# Fitting a minibinder to a bacterial CAP domain

How does a small protein grip a surface that mixes greasy side chains, histidines, charges and exposed backbone? It has to cover the nonpolar patches without leaving polar groups stranded. That is the problem posed by this bacterial CAP domain-containing protein, which a 76-residue minibinder meets with an extended N-terminal segment and two helices.

Target sequence: MFECLALLLQLHGCSPGVAAVAEKSATLNEFRTGNGLSELRVDPKMVQLAKAHAEDMARREHMDHNGFFEKRGPAGARAENVLYGCATMTCTIQNWIKSPGHRSNMLLADVKTYGLASAKSKSGVEYWALELGSGK

Starting binder: VYLHNPRRYFKDKTPGSVAKQIAQTKINLKIEKEELKNKDLTKKERKWIKEDIKQDKKNLKELKKKYKKLLKSEKK

Computed backbone of the complex, before any changes:
Amino acid sequence: MFECLALLLQLHGCSPGVAAVAEKSATLNEFRTGNGLSELRVDPKMVQLAKAHAEDMARREHMDHNGFFEKRGPAGARAENVLYGCATMTCTIQNWIKSPGHRSNMLLADVKTYGLASAKSKSGVEYWALELGSGK
Amino acid sequence: VYLHNPRRYFKDKTPGSVAKQIAQTKINLKIEKEELKNKDLTKKERKWIKEDIKQDKKNLKELKKKYKKLLKSEKK
């Protein structure tokens, strides 16, 4: 048994449709390029915002967007996805892809940067935050 | 695994920007109400969604007031 699915769409000998390969993406940028969009740059500022929020959610054991409009938006974030319960980036990305609103944020044409981070609570559950920025 | 409604930030404080935020808040409310129908939610997750609905309803009322104020300011 072998797997021909191209994670980076570089294996031209395996012929799933571009959309079908994109639905199995493990990263934000795989999903974006699979949908005909440019890659986003990692921005240390977006990473810091994502990590701080993931840590805050994990500390409180409460998943929310608290502080997005008051802190992260003014600091440069233009969209935010959160998730609770996945242990891996692949799980997190795939669950966001299946959610229409989260998927729409991942495919925004007018963002240029991102930061993606997670933090574990004391109970061992992982909280994830994605911050998408305009690049300015 | 639990997903919370995503957020969008519209930077400008114009009537158009506030109208976009109103539209997004209405969309979020629709999704949150539909999510409450999921029988697999834990008690904690259900409480979180109900809190979001309450806050989004409050935010929507405040955004509509802001929209009206911004329209008056443009007519001066």
């Amino acid at each position: 048994m072998f797997e021909c699915l191209a994670l980076l769409l570089q294996l031209h000998g395996c012929s799933p449709g571009v959309a079908a390969v994109a639905e199995k993406s493990a990263t934000l940028n795989e999903f974006r390029t699979g949908n005909g969009l440019s890659e986003l740059r990692v921005d240390p500022k977006m990473v810091q915002l994502a990590k701080a929020h993931a840590e805050d959610m994990a500390r409180r054991e409460h998943m929310d967007h608290n502080g997005f409009f008051e802190k992260r938006g003014p600091a440069g974030a233009r969209a935010e996805n959160v998730l609770y319960g996945c242990a891996t980036m692949t799980c997190t990305i795939q669950n966001w892809i299946k959610s229409p609103g989260h998927r729409s944020n991942m495919l925004l044409a007018d963002v240029k940067t991102y930061g993606l981070a997670s933090a574990k609570s004391k109970s061992g559950v992982e909280y994830w935050a994605l911050e998408l920025g305009s690049g300015k | 695994v639990y997903l919370h409604n995503p957020r969008r930030y519209f930077k400008d404080k114009t009537p158009g920007s506030v109208a976009k935020q109103i539209a997004q808040t209405k969309i979020n409310l629709k999704i949150e109400k539909e999510e409450l129908k999921n029988k697999d939610l834990t008690k904690k997750e259900r409480k979180w969604i109900k809190e979001d609905i309450k806050q989004d309803k409050k935010n929507l009322k405040e955004l509509k007031k802001k929209y009206k104020k911004l329209l008056k300011s443009e007519k001066k």

All structures and binding outcomes here are computed, not measured. Each variant is made from the best design so far and compared with it. Substitutions are always in the binder, and the residues they contact belong to the target.

## The strand and the N-terminal loop

Do Arg7 to Ser and Tyr9 to Phe give a stronger binder, a weaker one, or no change?

Result: weaker, by prediction. Arg7 and Tyr9 pair backbones with the target's Glu80 and Arg78, and both rest against its Phe68. The variant has no reliable modelled pose, so its contacts cannot be compared.

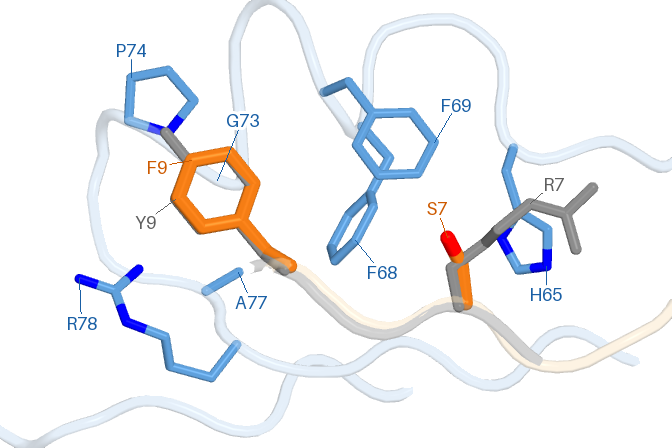
Arg7 to Ser and Tyr9 to Phe near target Phe68 and Arg78, with old side chains gray, new ones orange and target residues blue. The close-ups each come from a single predicted structure, whose polar contacts are dashed; the text counts only contacts that most of the models share.

True or false: His4 to Arg with Trp48 to Met improves binding.

Result: false, the prediction is roughly a tie. Arg4 gains a hydrogen bond to the Met63 backbone but leaves Asp64 and His65. Met48 trades His62 and Met63 for Tyr84. Gains and losses may cancel.

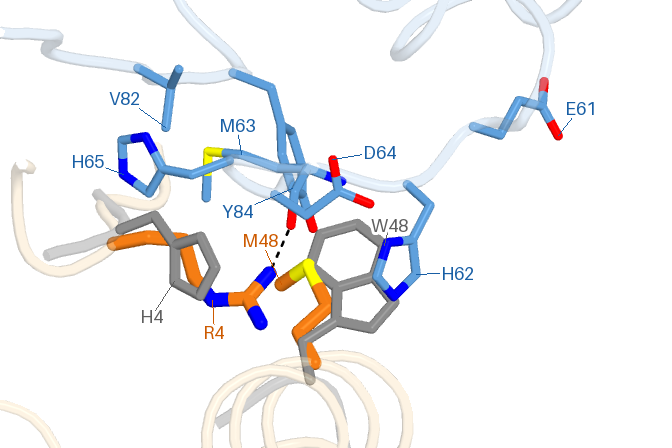
His4 to Arg and Trp48 to Met near target His62, Met63 and Tyr84.

Would you expect Leu3 to Ala with Glu51 to Asp to loosen the hold?

Result: no, the predicted hold is far tighter, and both are carried forward. Ala3 keeps Leu83 and exchanges Asn95 for His102, while Asp51 preserves the hydrogen bond to His62. A small methyl group may let the loop settle better, though either substitution could be responsible.

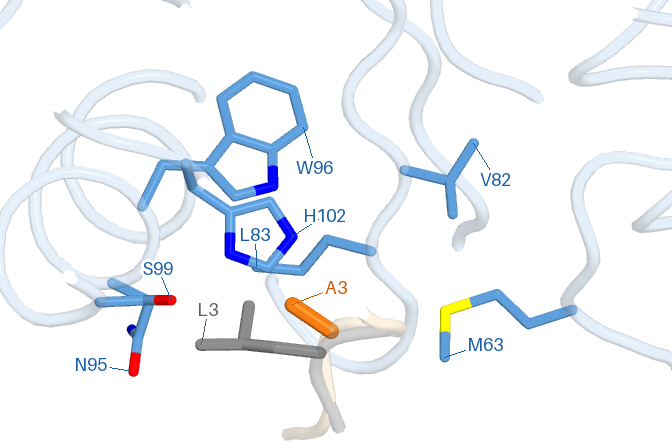
Leu3 to Ala near target Leu83, Asn95 and His102.

Stronger, weaker or unchanged: His4 to Lys with Lys11 to Pro?

Result: stronger in the model, and both are kept. Lys4 retains histidine's hydrogen bonds and adds contact with acidic Asp64. Pro11 still touches Arg78 but no longer puts a positive charge beside it, which plausibly relieves repulsion.

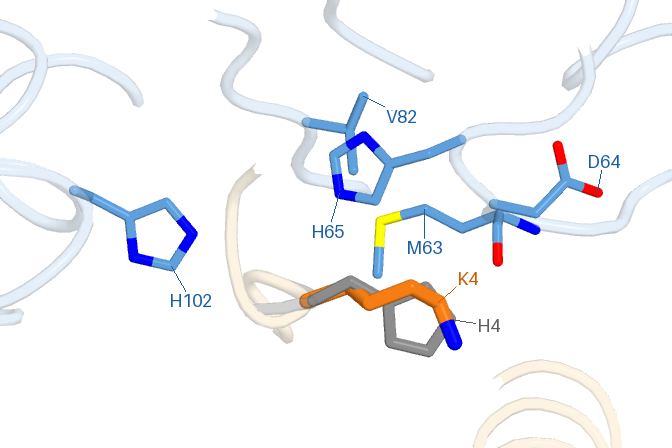
His4 to Lys near target Met63 and Asp64.

## Along the extended segment

True or false: Ala3 to Trp with Tyr9 to Trp beats the best design so far.

Result: false, predicted binding is much weaker. Trp3 reaches Asn95 and Ser99, and Trp9 adds a hydrogen bond to the Phe69 backbone, but the binder's Pro11 leaves Arg78 and its Glu45 leaves Tyr84. The bulky rings may displace the binder.

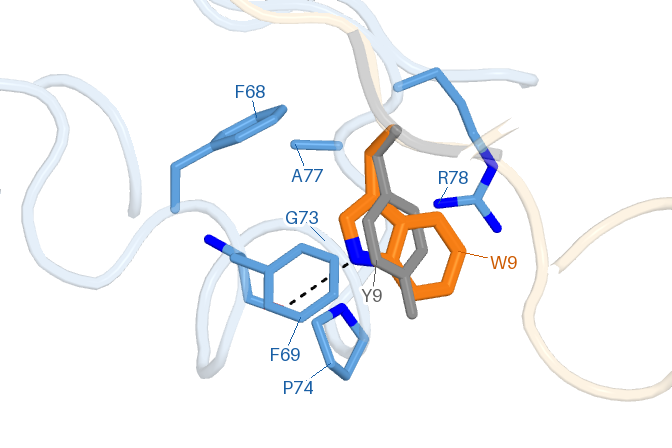
Tyr9 to Trp near target Phe68, Phe69 and Arg78.

Would Tyr2 to Leu with Arg7 to Pro loosen the hold?

Result: yes, sharply, the model says. Leu2 keeps tyrosine's partners, Met63 and Tyr84. Pro7 loses the backbone hydrogen bond to Asn105, and proline, lacking an amide hydrogen, generally suits strands poorly.

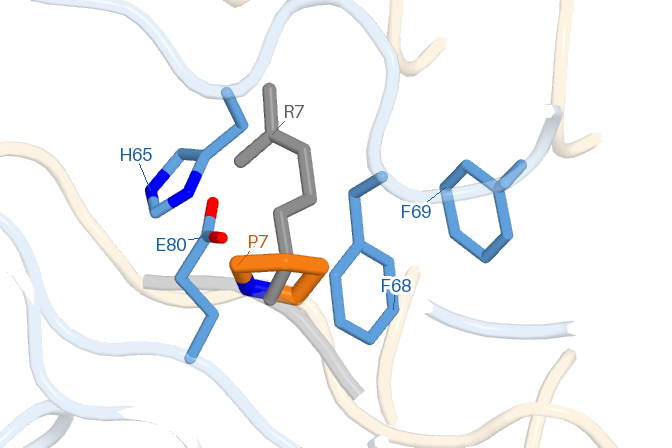
Arg7 to Pro near target His65, Phe68 and Glu80.

How would you sort Pro6 to Ile with Tyr9 to Trp: stronger, weaker or unchanged?

Result: much weaker, as computed. Ile6 adds Asn105 to proline's contacts with Gly101 and His102, Trp9 keeps tyrosine's partners, and the binder's Gln21 leaves Phe69. These small shifts hardly explain the drop, though losing proline's rigidity might matter.

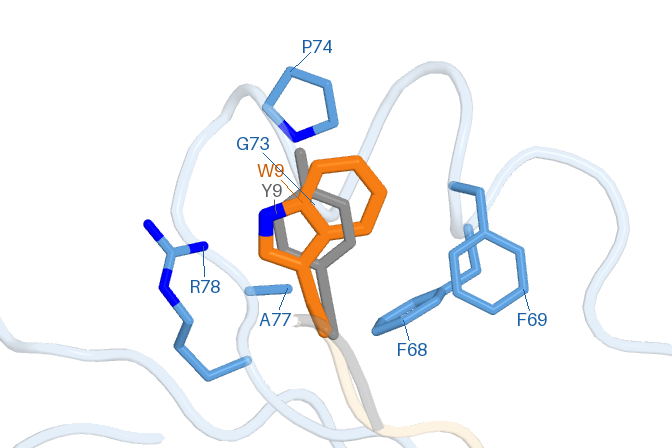
Tyr9 to Trp near target Phe68, Gly73 and Pro74.

True or false: Arg7 to Asp with Trp48 to Phe binds better.

Result: false, it is predicted to fall far behind. Asp7 keeps arginine's contacts but brings negative charge near Glu80, a possible penalty. Phe48 retains Tyr84 while giving up His62 and Met63.

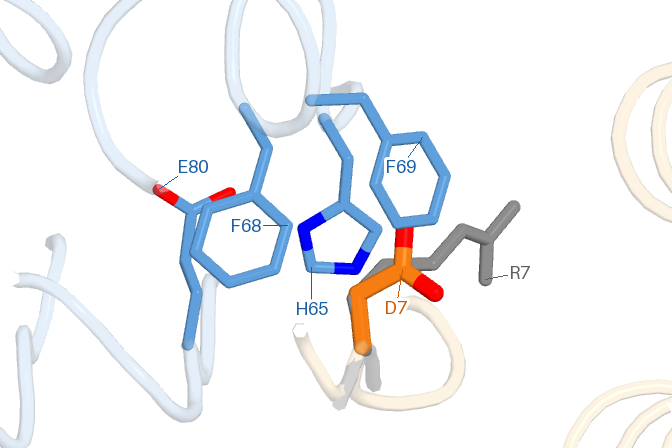
Arg7 to Asp near target His65, Phe69 and Glu80.

Should Ala3 to Ile with Lys4 to Tyr loosen the hold?

Result: yes, greatly, by prediction. Ile3 adds contact with Asn95, while Tyr4 loses Asp64 and the hydrogen bond to the Met63 backbone. A branched side chain next to a rigid ring may crowd the loop.

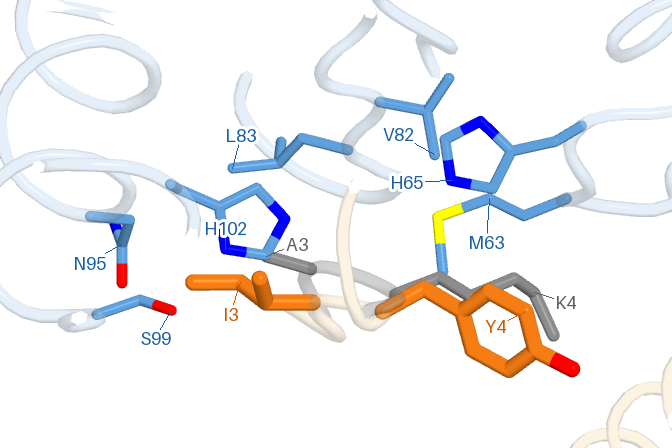
Ala3 to Ile and Lys4 to Tyr near target Met63, Leu83 and His102.

## Around the target's Met63, Phe69 and Tyr84

Stronger, weaker or unchanged: Tyr2 to Arg, Tyr9 to Phe and Trp48 to Tyr?

Result: far weaker in the model. Phe9 keeps tyrosine's contacts, but Arg2 and Tyr48 both abandon Met63, and Tyr48 also leaves Tyr84. Uncovering this nonpolar patch is a likely cost.

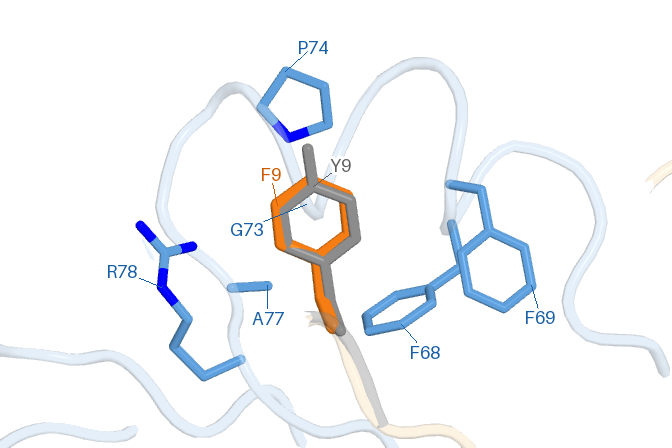
Tyr9 to Phe near target Phe68, Phe69 and Pro74.

True or false: Asn5 to Met, Tyr9 to Trp and Asp51 to Leu together improve binding.

Result: false, predicted binding drops steeply. Met5 keeps its backbone hydrogen bond to His65, and Trp9 again gains one to Phe69. Leu51 cannot replace aspartate's hydrogen bond and only grazes His62, which may contribute.

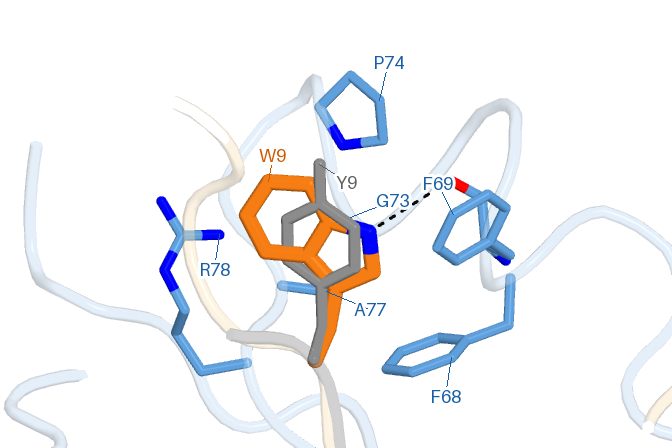
Tyr9 to Trp near target Phe69, Gly73 and Arg78.

Would Tyr2 to Ile with Pro11 to Ser loosen the hold?

Result: yes, the computed hold is much looser. Ile2 keeps Met63 and Tyr84, but Ser11 drifts off Arg78. The binder's Lys4 also loses its hydrogen bond to Met63 and its Tyr9 leaves Phe69, suggesting that the whole segment shifts.

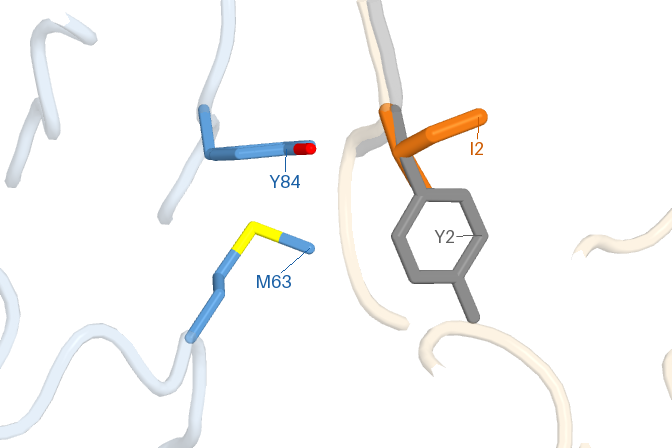
Tyr2 to Ile near target Met63 and Tyr84.

Is Ala3 to Ile with Gln21 to Lys stronger, weaker or unchanged?

Result: much weaker, by prediction. Ile3 has the same partners as alanine, so its bulk buys no new contact. Lys21, in the binder's first helix, gives up glutamine's contact with Phe69.

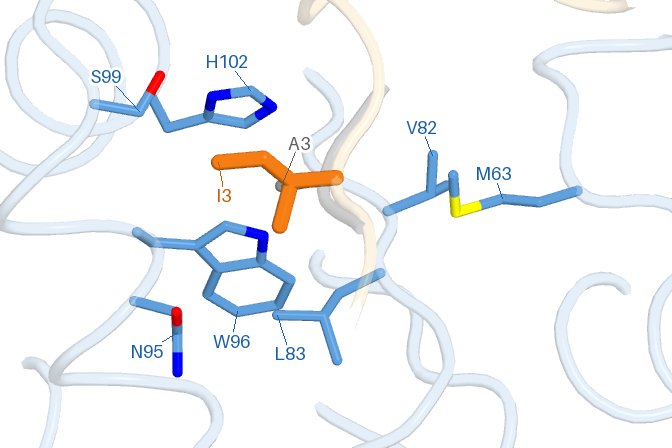
Ala3 to Ile near target Leu83 and His102.

## The loop, the strand and the helices

True or false: Ala3 to Gln, Lys4 to His and Asn5 to Pro outperform the best design so far.

Result: false, they are predicted to do far worse. Gln3 adds hydrogen bonds to Trp96 and the Asn95 backbone, while His4 and Pro5 keep the previous contacts. Contacts do not explain this loss, though crowding or backbone strain could.

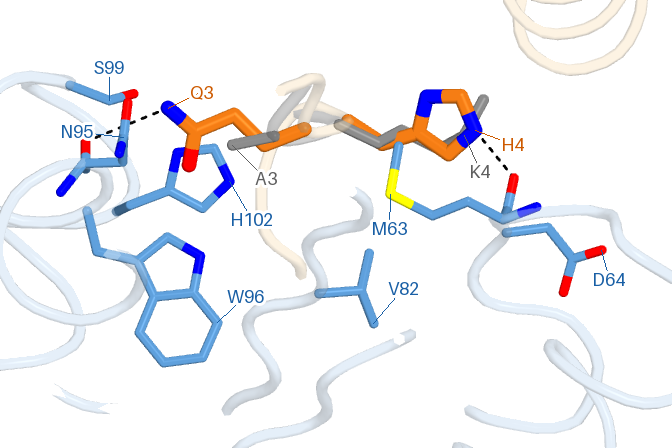
Ala3 to Gln and Lys4 to His near target Met63, Asn95 and Trp96.

Would you expect Ala3 to Val with Arg8 to Asn to loosen the hold?

Result: yes, the modelled loss is large. Val3 keeps alanine's partners. Asn8 gains a hydrogen bond to Asn105 but loses Ala79 and Leu108, nonpolar residues that arginine's long stem probably covers better.

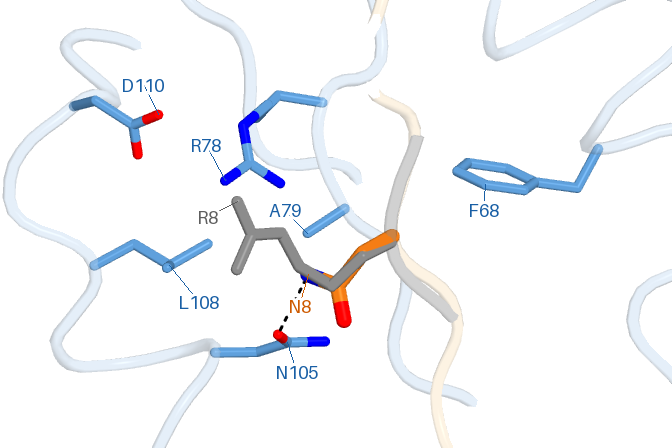
Arg8 to Asn near target Ala79, Asn105 and Leu108.

Stronger, weaker or unchanged: Lys4 to Leu, Gln24 to Asp and Trp48 to Ile?

Result: stronger, by prediction, and all three are kept. Leu4 gives up the hydrogen bond to Met63 but adds packing against His65 and Val82. Ile48 leaves His62 and still covers Met63 and Tyr84. Position 24 has no lasting contact either way. Better nonpolar fit may help, as may a new hydrogen bond from the binder's Lys44 to Tyr127. The binder's Glu45 leaves Tyr84 here, as in many losing variants, so that contact seems dispensable.

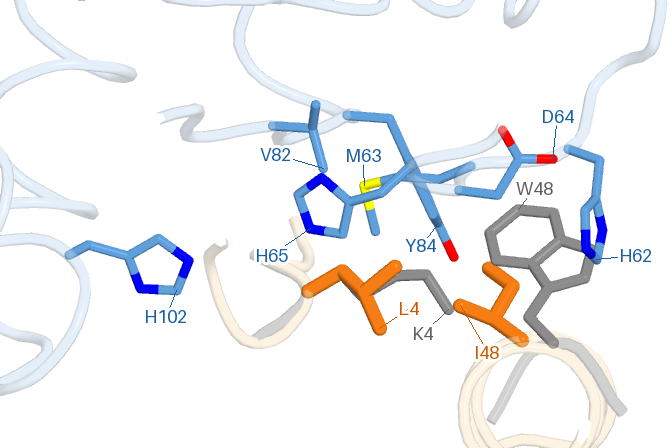
Lys4 to Leu and Trp48 to Ile near target Met63, Val82 and Tyr84.

True or false: Val1 to Gly with Asn59 to Gln improves binding.

Result: false, the predictions are about level, so neither is kept. Gly1 trades packing on Leu83, Gly85, Cys86 and Asn95 for a backbone hydrogen bond to Asn95. Gln59 stays on Phe69, and the binder's Gln55 gains a hydrogen bond to the His65 backbone, perhaps offsetting the lost packing.

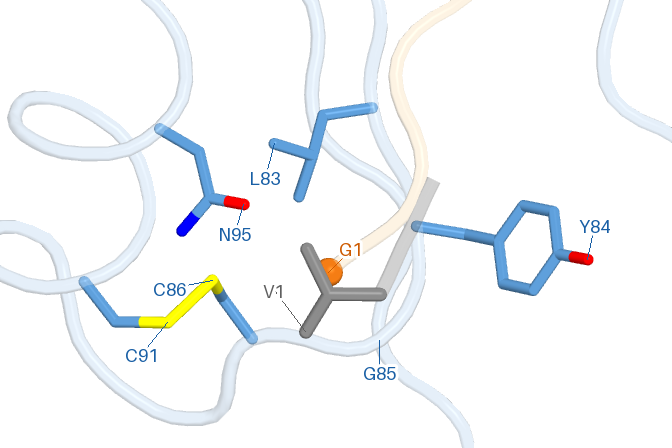
Val1 to Gly near target Leu83, Cys86 and Asn95.

## What this target wants

The best design carries Ala3, Leu4, Pro11, Asp24, Ile48 and Asp51. It has a confidently modelled interface and is predicted to bind far better than the start.

Final binder: VYALNPRRYFPDKTPGSVAKQIADTKINLKIEKEELKNKDLTKKERKIIKDDIKQDKKNLKELKKKYKKLLKSEKK

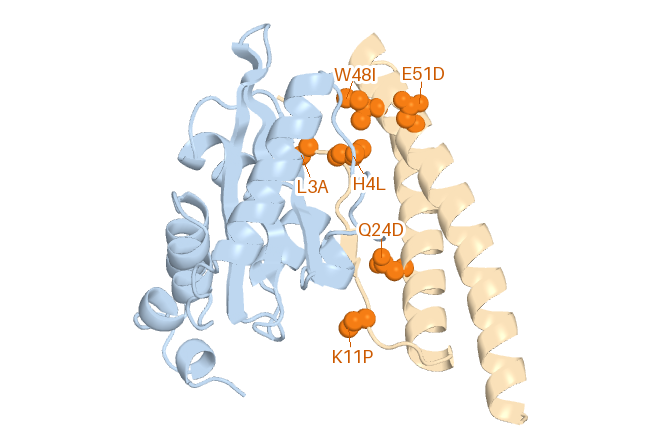
The final complex, with the target pale blue, the binder pale orange and side chains that differ from the start as orange spheres.

The predictions favor an extended segment in which binder residues 2, 7 and 9 pair backbones with the target's Tyr84, Glu80 and Arg78. Since substitutions always come in groups, the side-chain preferences are inferences.

In the binder's loop, the predictions favor Tyr2 over Met63 and Tyr84, a small Ala3 against Leu83 and His102, and Leu4 between Met63 and Val82. Further along, they favor keeping Asn5, Pro6, Arg7, Arg8 and Tyr9, with uncharged Pro11 beside Arg78. The second helix does best with nonpolar Ile48 over Met63 and Tyr84, and Asp51 hydrogen bonding to His62.

They argue against anything larger than alanine at position 3, replacing Arg7 or Tyr9, uncovering Met63, or putting positive charge next to Arg78. Extra contacts alone are a poor guide, since several variants gain hydrogen bonds and still fare much worse in the model.